Client: How does a binder grip an exposed strand that offers both backbone hydrogen bonds and greasy side chains, with charged residues nearby? My target is a sensory rhodopsin transducer from Atribacterota, and my design is an 85-residue minibinder.

Target: MAIGKKVWVIPDGELPRKELGRWDSHEAIMILNTNPFEVKIRVTVYFKDQEPVEGIILKLGAKRMFDFRVDRPEEFGGYAMPAGKAYSLVLSCDHPIVVEYSRLLSLGECFGMFTTIPYFEEEIN

Starting design: GRKAERALDEDLRAARVFMKANGVSDEAMDYVEESVRSFVNAYANAGQPVNIMFMPSGEPSEEIARLQREAAEAFQNYKEVHARQ

The predicted pose of the binder on its target:
């Protein structure tokens, strides 16, 4: 039985503008694919002041999870997300997936980790 | 609402004490507070489950571990208040 939803929305993201700690501050999208086949996840990036970026594809193998780093183009469908710029994401997949969004801020001898299960719908309306 | 904003303010003051004990400057903490409020507004206010944790980069002392548990409890309470909307 497939688990999850086909459409996910991350309304507020922004790659950290500055890093002052021991670790690399970043954002990631953790995706779980419980299907017995590889899935393709289509990503559209929205900004406040430019047209959306379309055509980003994330691939995730059968019965696997992966934490796609938004700050690493090689993990984010080849797209180089600008740092310090607010964005939103719409993820869509022909099959159900489960998504978690995280933000890690490295600060001094400490770090903060922000996680959420973002908004979802069964399909695009 | 106003009650939820006061609770967040209190939790952030406690988090500042913890973060400063771990070498985080007031300037960096101001950035952290902005990041927390933005995240809460974007997700918790929309009814999504949110978890926010602060941890030392090395091994925590017993006092740090206690503060971490207290901070986690405070953010869980905030999420429950907003989930009722």
């Amino acid at each position: 039985m497939a688990i999850g939803k086909k459409v996910w929305v991350i309304p507020d993201g922004e790659l950290p503008r500055k890093e002052l700690g021991r670790w690399d501050s970043h954002e990631a999208i953790m995706i779980l694919n419980t299907n017995p086949f590889e899935v393709k996840i289509r990503v559209t990036v929205y900004f406040k002041d430019q047209e959306p970026v379309e055509g980003i594809i994330l691939k995730l193998g059968a019965k696997r999870m992966f934490d796609f780093r938004v700050d690493r183009p090689e993990e984010f469908g080849g797209y180089a997300m600008p740092a310090g710029k607010a964005y939103s994401l719409v993820l869509s997949c022909d099959h159900p997936i489960v998504v978690e969004y995280s933000r890690l801020l490295s600060l001094g001898e400490c770090f903060g980790m922000f996680t959420t299960i973002p908004y979802f719908e069964e399909e695009i309306n | 609402g106003r009650k939820a904003e006061r609770a967040l303010d209190e939790d952030l003051r406690a988090a500042r004490v913890f973060m400063k004990a771990n070498g985080v400057s007031d300037e960096a903490m101001d950035y952290v507070e902005e990041s927390v409020r933005s995240f809460v507004n974007a997700y918790a206010n929309a009814g999504q489950p949110v978890n926010i944790m602060f941890m030392p980069s090395g091994e925590p002392s017993e006092e740090i571990a206690r503060l971490q548990r207290e901070a986690a409890e405070a953010f869980q309470n905030y999420k429950e208040v907003h989930a009722r909307q």

Consultant: Every structure and outcome here is a computed prediction, with no lab measurement behind it. The binder's strand pairs with target residues F111 to T115, its second helix covers target Y101, F114 and T116, and its first helix meets target L107 and C110. Each round is compared with the parent, the best design so far.

Client: Would Y43W, in the second helix, disrupt binding?

Consultant: Yes, binding is predicted to suffer. Y43 rests against target P11, D12, Y101 and T116 and hydrogen-bonds to the D12 backbone. The variant has no reliable pose, so I can only infer that tryptophan fits poorly, being bulkier and lacking the hydroxyl.

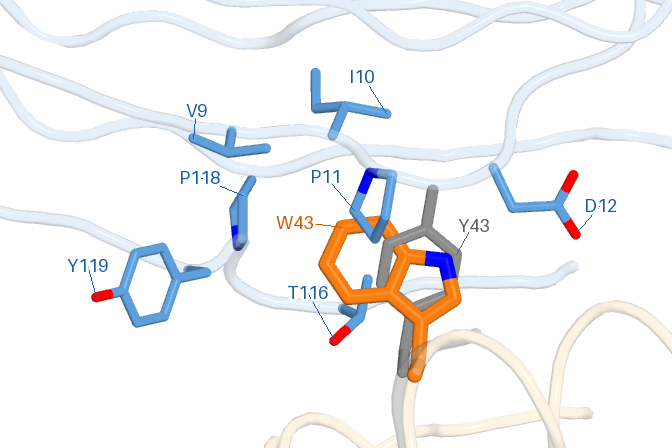
Y43W near target P11, D12 and T116, with the old side chain gray, the new one orange and target residues blue. Here and below, any dashes link polar atoms that lie close in one sampled model; the description keeps to bonds found in a majority of the models.

Client: Does Q48R, in the loop before the strand, undermine what the parent does well?

Consultant: No, it builds on it in the prediction and becomes the parent. Glutamine touches target P118. Arginine adds packing on Y119 and a hydrogen bond to the I117 backbone, while binder P49 also gains a backbone bond with I117. A longer hydrogen-bond donor seems to suit this target loop.

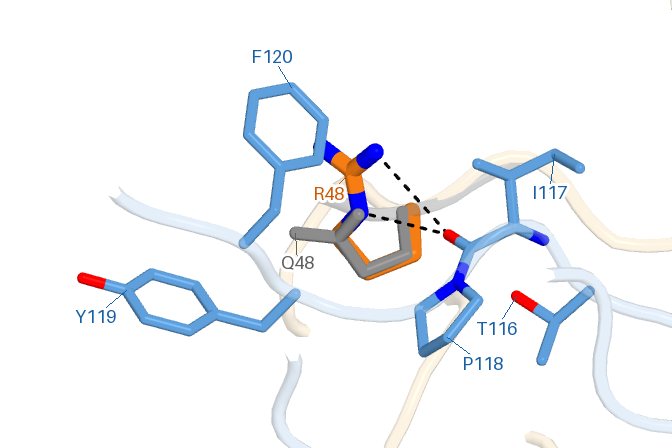
Q48R beside target I117, P118 and Y119.

Client: How does binding shift, if at all, with S35Q in the second helix?

Consultant: Predicted binding doesn't appreciably shift, so the parent stays. Both residues hydrogen-bond to target R103 and touch F114. Glutamine also reaches target L105, while binder F54 loses touch with F114. Either polar side chain appears to serve.

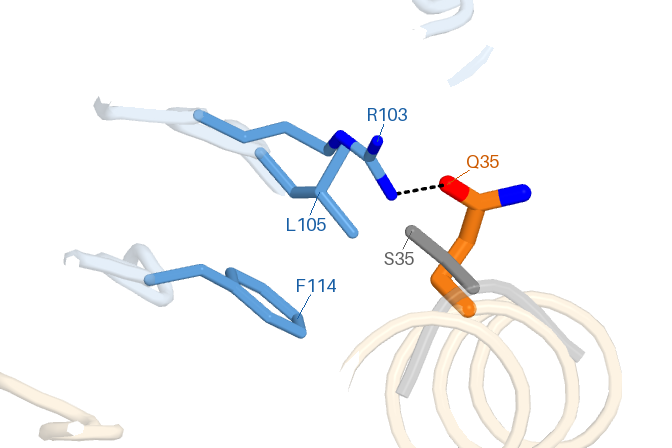
S35Q with target R103, L105 and F114.

Client: With F39M, in the same helix, would you call the binder stronger or weaker?

Consultant: Weaker, as modelled. F39 lies against target Y101, F114, T115 and T116. Methionine yields no trustworthy pose, which suggests that a flexible chain cannot replace a broad, rigid ring on this patch.

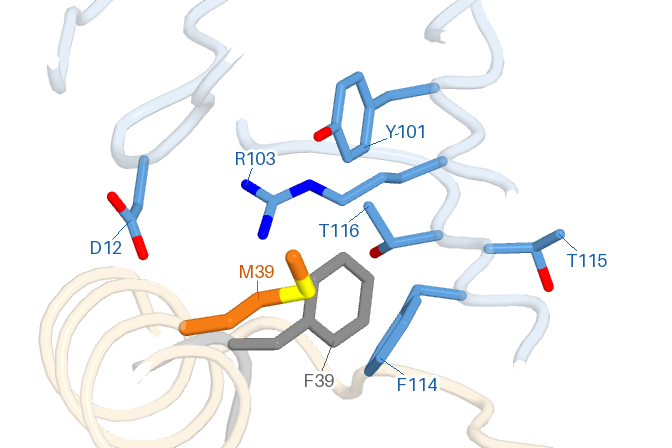
F39M among target Y101, F114, T115 and T116.

Client: Claim: the R48A variant and the parent bind about equally. True or false?

Consultant: False; the variant is expected to bind worse. Alanine only grazes target T116 and I117, giving up arginine's bond to the I117 backbone and its packing on P118 and Y119. That supports a role for the long side chain, and R48 stays.

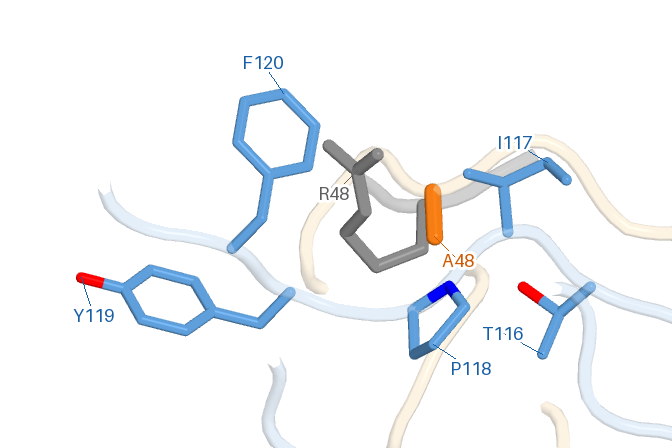
R48A beside target T116, I117, P118 and Y119.

Client: Would Y31G and Y43E together, both in the second helix, disrupt binding?

Consultant: Yes, severely, by the prediction. In the parent, Y31 touches target R17 and L105, and Y43 sits by target D12. The variant has no dependable pose. Glycine removes packing and can loosen a helix, while glutamate might repel D12, but I cannot divide the blame.

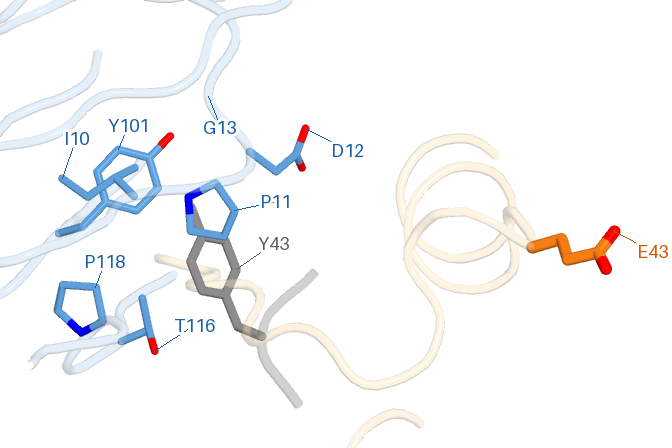
Y43E near target P11, D12 and Y101, with the variant laid onto the earlier design's pose.

Client: Does F75H, in the third helix, undermine the parent?

Consultant: No, it is predicted to keep pace, and the parent is retained. Neither residue makes lasting contact with the target. Binder F54 again loses touch with target F114, apparently at little cost.

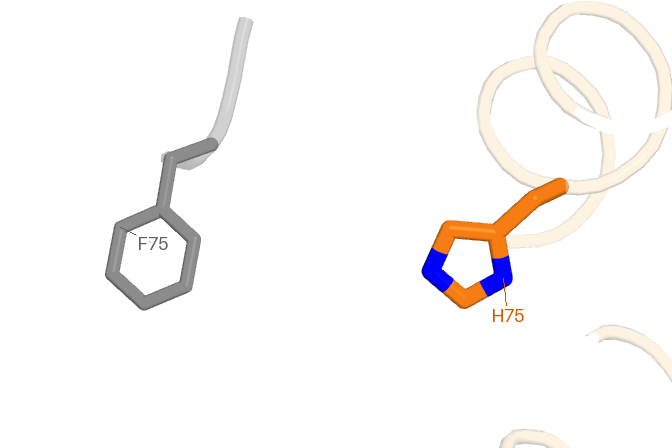
F75H, with the old binder laid onto the new pose and no target residue close enough to draw.

Client: How does binding shift with S57M, just past the strand?

Consultant: Predicted binding shifts sharply upward, making this the parent. Serine's side chain bonds to the backbone of target E109 and C110. Methionine gives up those bonds and a contact with F111, keeps the backbone pairing with E109, and newly packs on target W23 and C110. Binder V32 also gains target L105, and binder S35 adds a backbone bond to target R103. Nonpolar packing here may be worth more than serine's polar bonds.

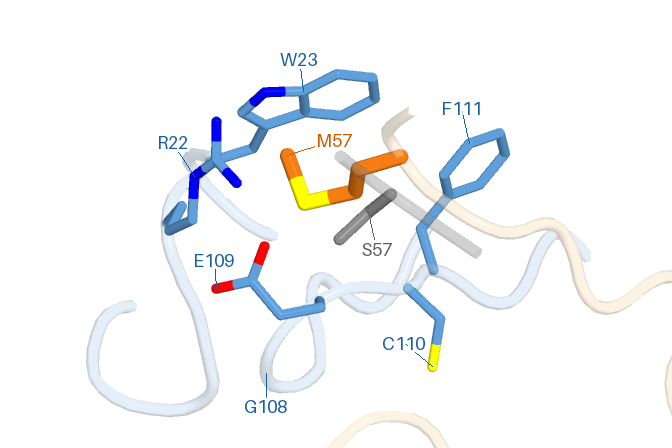
S57M among target R22, W23, E109, C110 and F111.

Client: Would M55I, in the strand, make a stronger or weaker binder?

Consultant: Much weaker, in the model. Both residues pair with the backbone of target F111 and pack on it, so local contacts don't explain the drop. Elsewhere, binder F18, N22 and V32 lose packing on target C110, E109 and L105, respectively. Isoleucine's branching may alter how the binder sits.

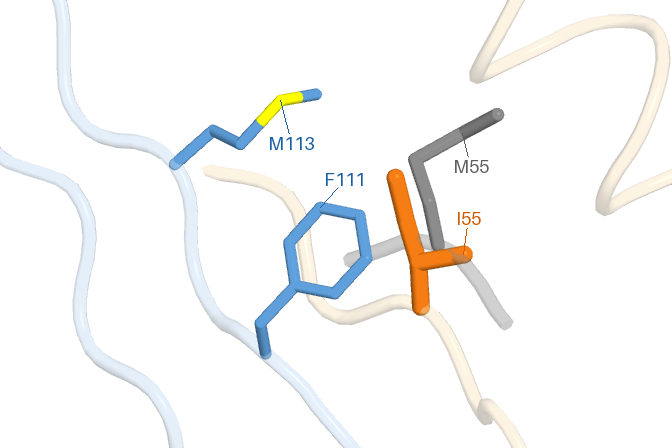
M55I with target F111 and M113.

Client: Claim: the F39L variant and the parent bind about equally. True or false?

Consultant: False; its predicted binding is far worse. Like methionine, leucine leaves no reliable pose. Both are hydrophobic, so the patch around target Y101 and F114 probably needs phenylalanine's size and flat shape as well.

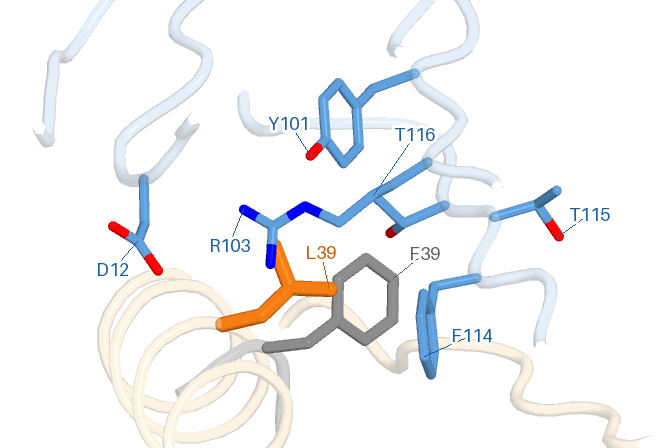
F39L among target Y101, F114, T115 and T116.

Client: Would F18M, in the first helix, disrupt binding?

Consultant: Yes, the computed loss is large. Phenylalanine packs on target C110, which methionine hardly reaches. Binder N22 also loses its backbone bond and packing with target E109, and binder M57 leaves target R22. The ring may brace this whole end of the interface.

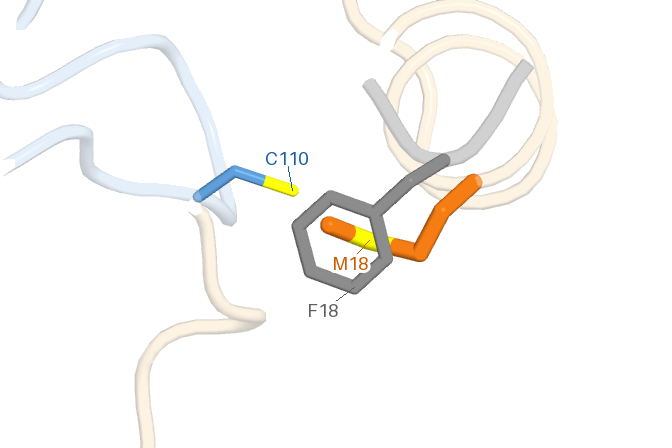
F18M beside target C110.

Client: Does F54M, in the strand, undermine the parent?

Consultant: Yes, it undermines predicted binding heavily. F54 lies on target G112 and F114, whereas methionine merely brushes F111 and G112. Binder F18 and N22 also lose contacts with target C110 and E109. Glycine has no side chain, so a broad ring plausibly fills the space above it best.

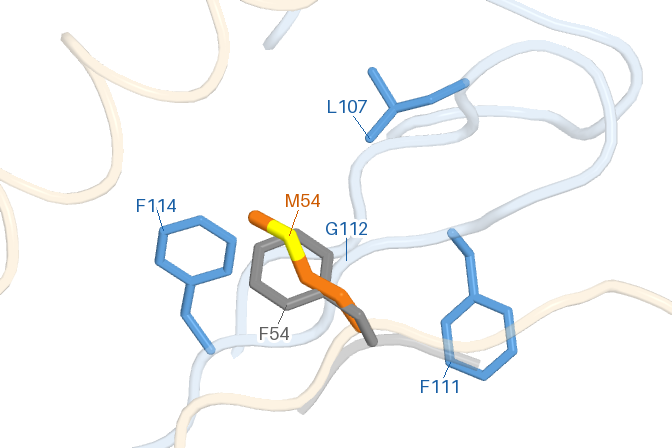
F54M with target F111, G112 and F114.

Client: How does binding shift with A42R, in the second helix?

Consultant: It shifts downward in the prediction. Target D12 is close, yet arginine forms no salt bridge, keeping only alanine's packing on D12 and backbone bond to target Y119. Binder Y31, V32 and S35 lose contacts with target P16, L105 and R103, so the added bulk may nudge the helix.

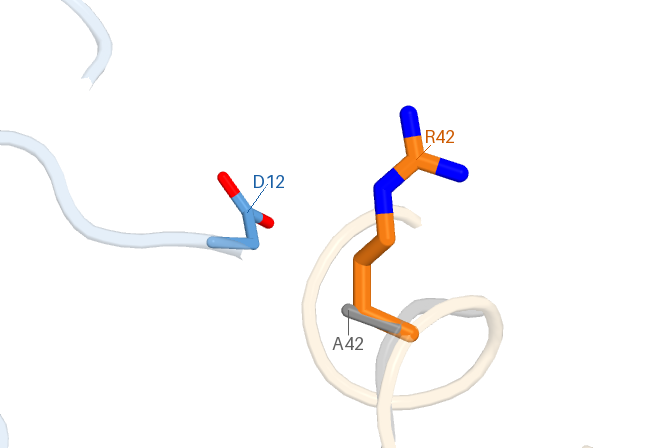
A42R next to target D12.

Client: Would Y31I in the second helix plus R48Q in the loop make a stronger or weaker binder?

Consultant: Weaker, as computed. Isoleucine keeps target L105 and gains L107, but loses P16 and L20. Glutamine still packs on target P118 and Y119, without arginine's bond to the I117 backbone. That fits the earlier preference for arginine, though either mutation could contribute.

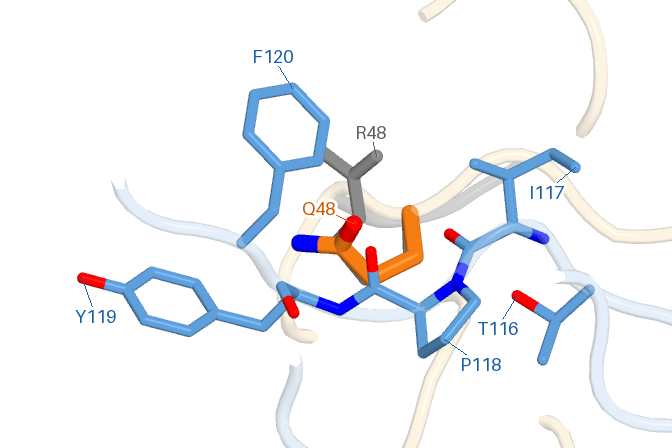
R48Q beside target I117, P118 and Y119.

Client: Claim: a variant with D11F in the first helix and N77H in the third binds about as well as the parent. True or false?

Consultant: False; it is predicted to bind far better and becomes the parent. Neither position steadily touches the target, before or after. Binder M19 and S35 regain packing on target L107 and F114, while binder N22 and F54 lose contacts with target E109 and F114. These changes don't explain the gain. An effect on the binder's own fold is possible, and neither mutation can be credited alone.

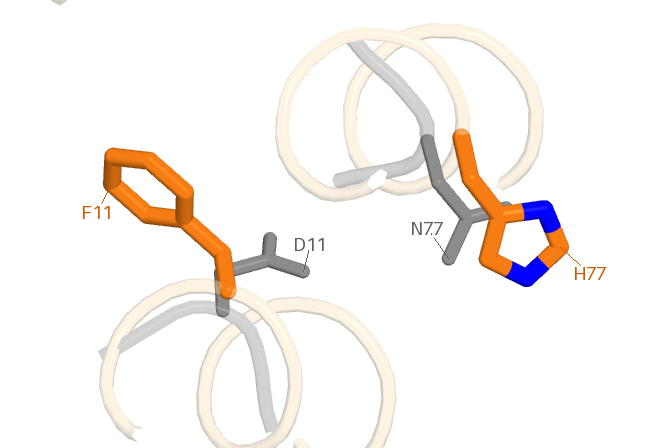
D11F and N77H, with no target residue close enough to draw.

Client: Would I52P, in the strand, disrupt binding?

Consultant: Yes, the modelled penalty is large. Proline still touches target F114, as isoleucine does, but binder P49 loses its backbone bond with target I117, and binder S35 leaves F114. Proline lacks a backbone NH and restricts the chain, so it probably distorts the strand.

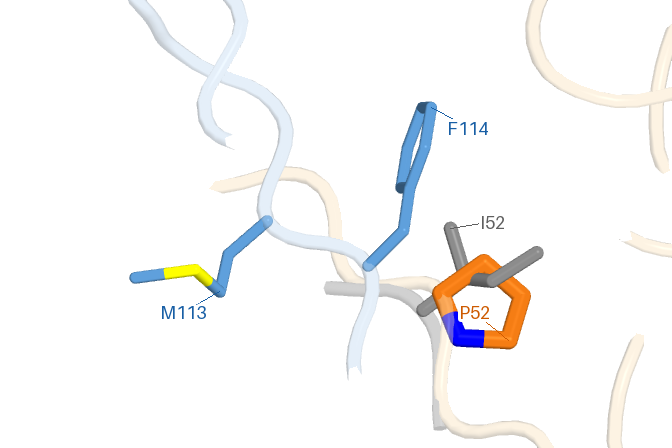
I52P with target M113 and F114.

Client: Which design is best overall?

Consultant: The one carrying D11F, Q48R, S57M and N77H, with a confidently modelled interface and far better predicted binding than the start.

Final design: GRKAERALDEFLRAARVFMKANGVSDEAMDYVEESVRSFVNAYANAGRPVNIMFMPMGEPSEEIARLQREAAEAFQHYKEVHARQ

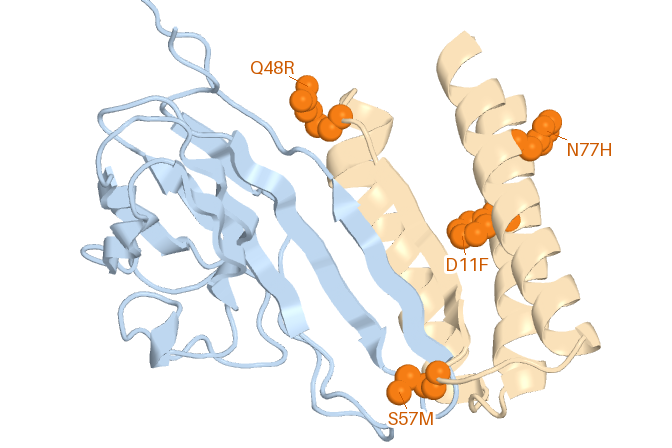
The final complex, with the target pale blue, the binder pale orange and side chains that differ from the start as orange spheres.

Client: So what does this target want from a binder?

Consultant: The predictions favor a strand whose positions 51, 53 and 55 pair with the backbone of target T115, M113 and F111. Around it they favor aromatic rings: binder F39 and Y43 by target Y101 and T116, binder F54 over target G112, and binder F18 on target C110. At the strand's ends, they favor binder R48 reaching the target's I117 backbone and binder M57 packing on target E109 and C110. Binder position 35 accepts serine or glutamine facing target R103. F11 and H77 help as a pair, for unclear reasons.

They argue against swapping those phenylalanines for aliphatic chains, enlarging Y43 to tryptophan, shortening R48, or placing arginine at 42, isoleucine at 55 or proline at 52. On this surface, side-chain shape appears to matter as much as hydrophobicity.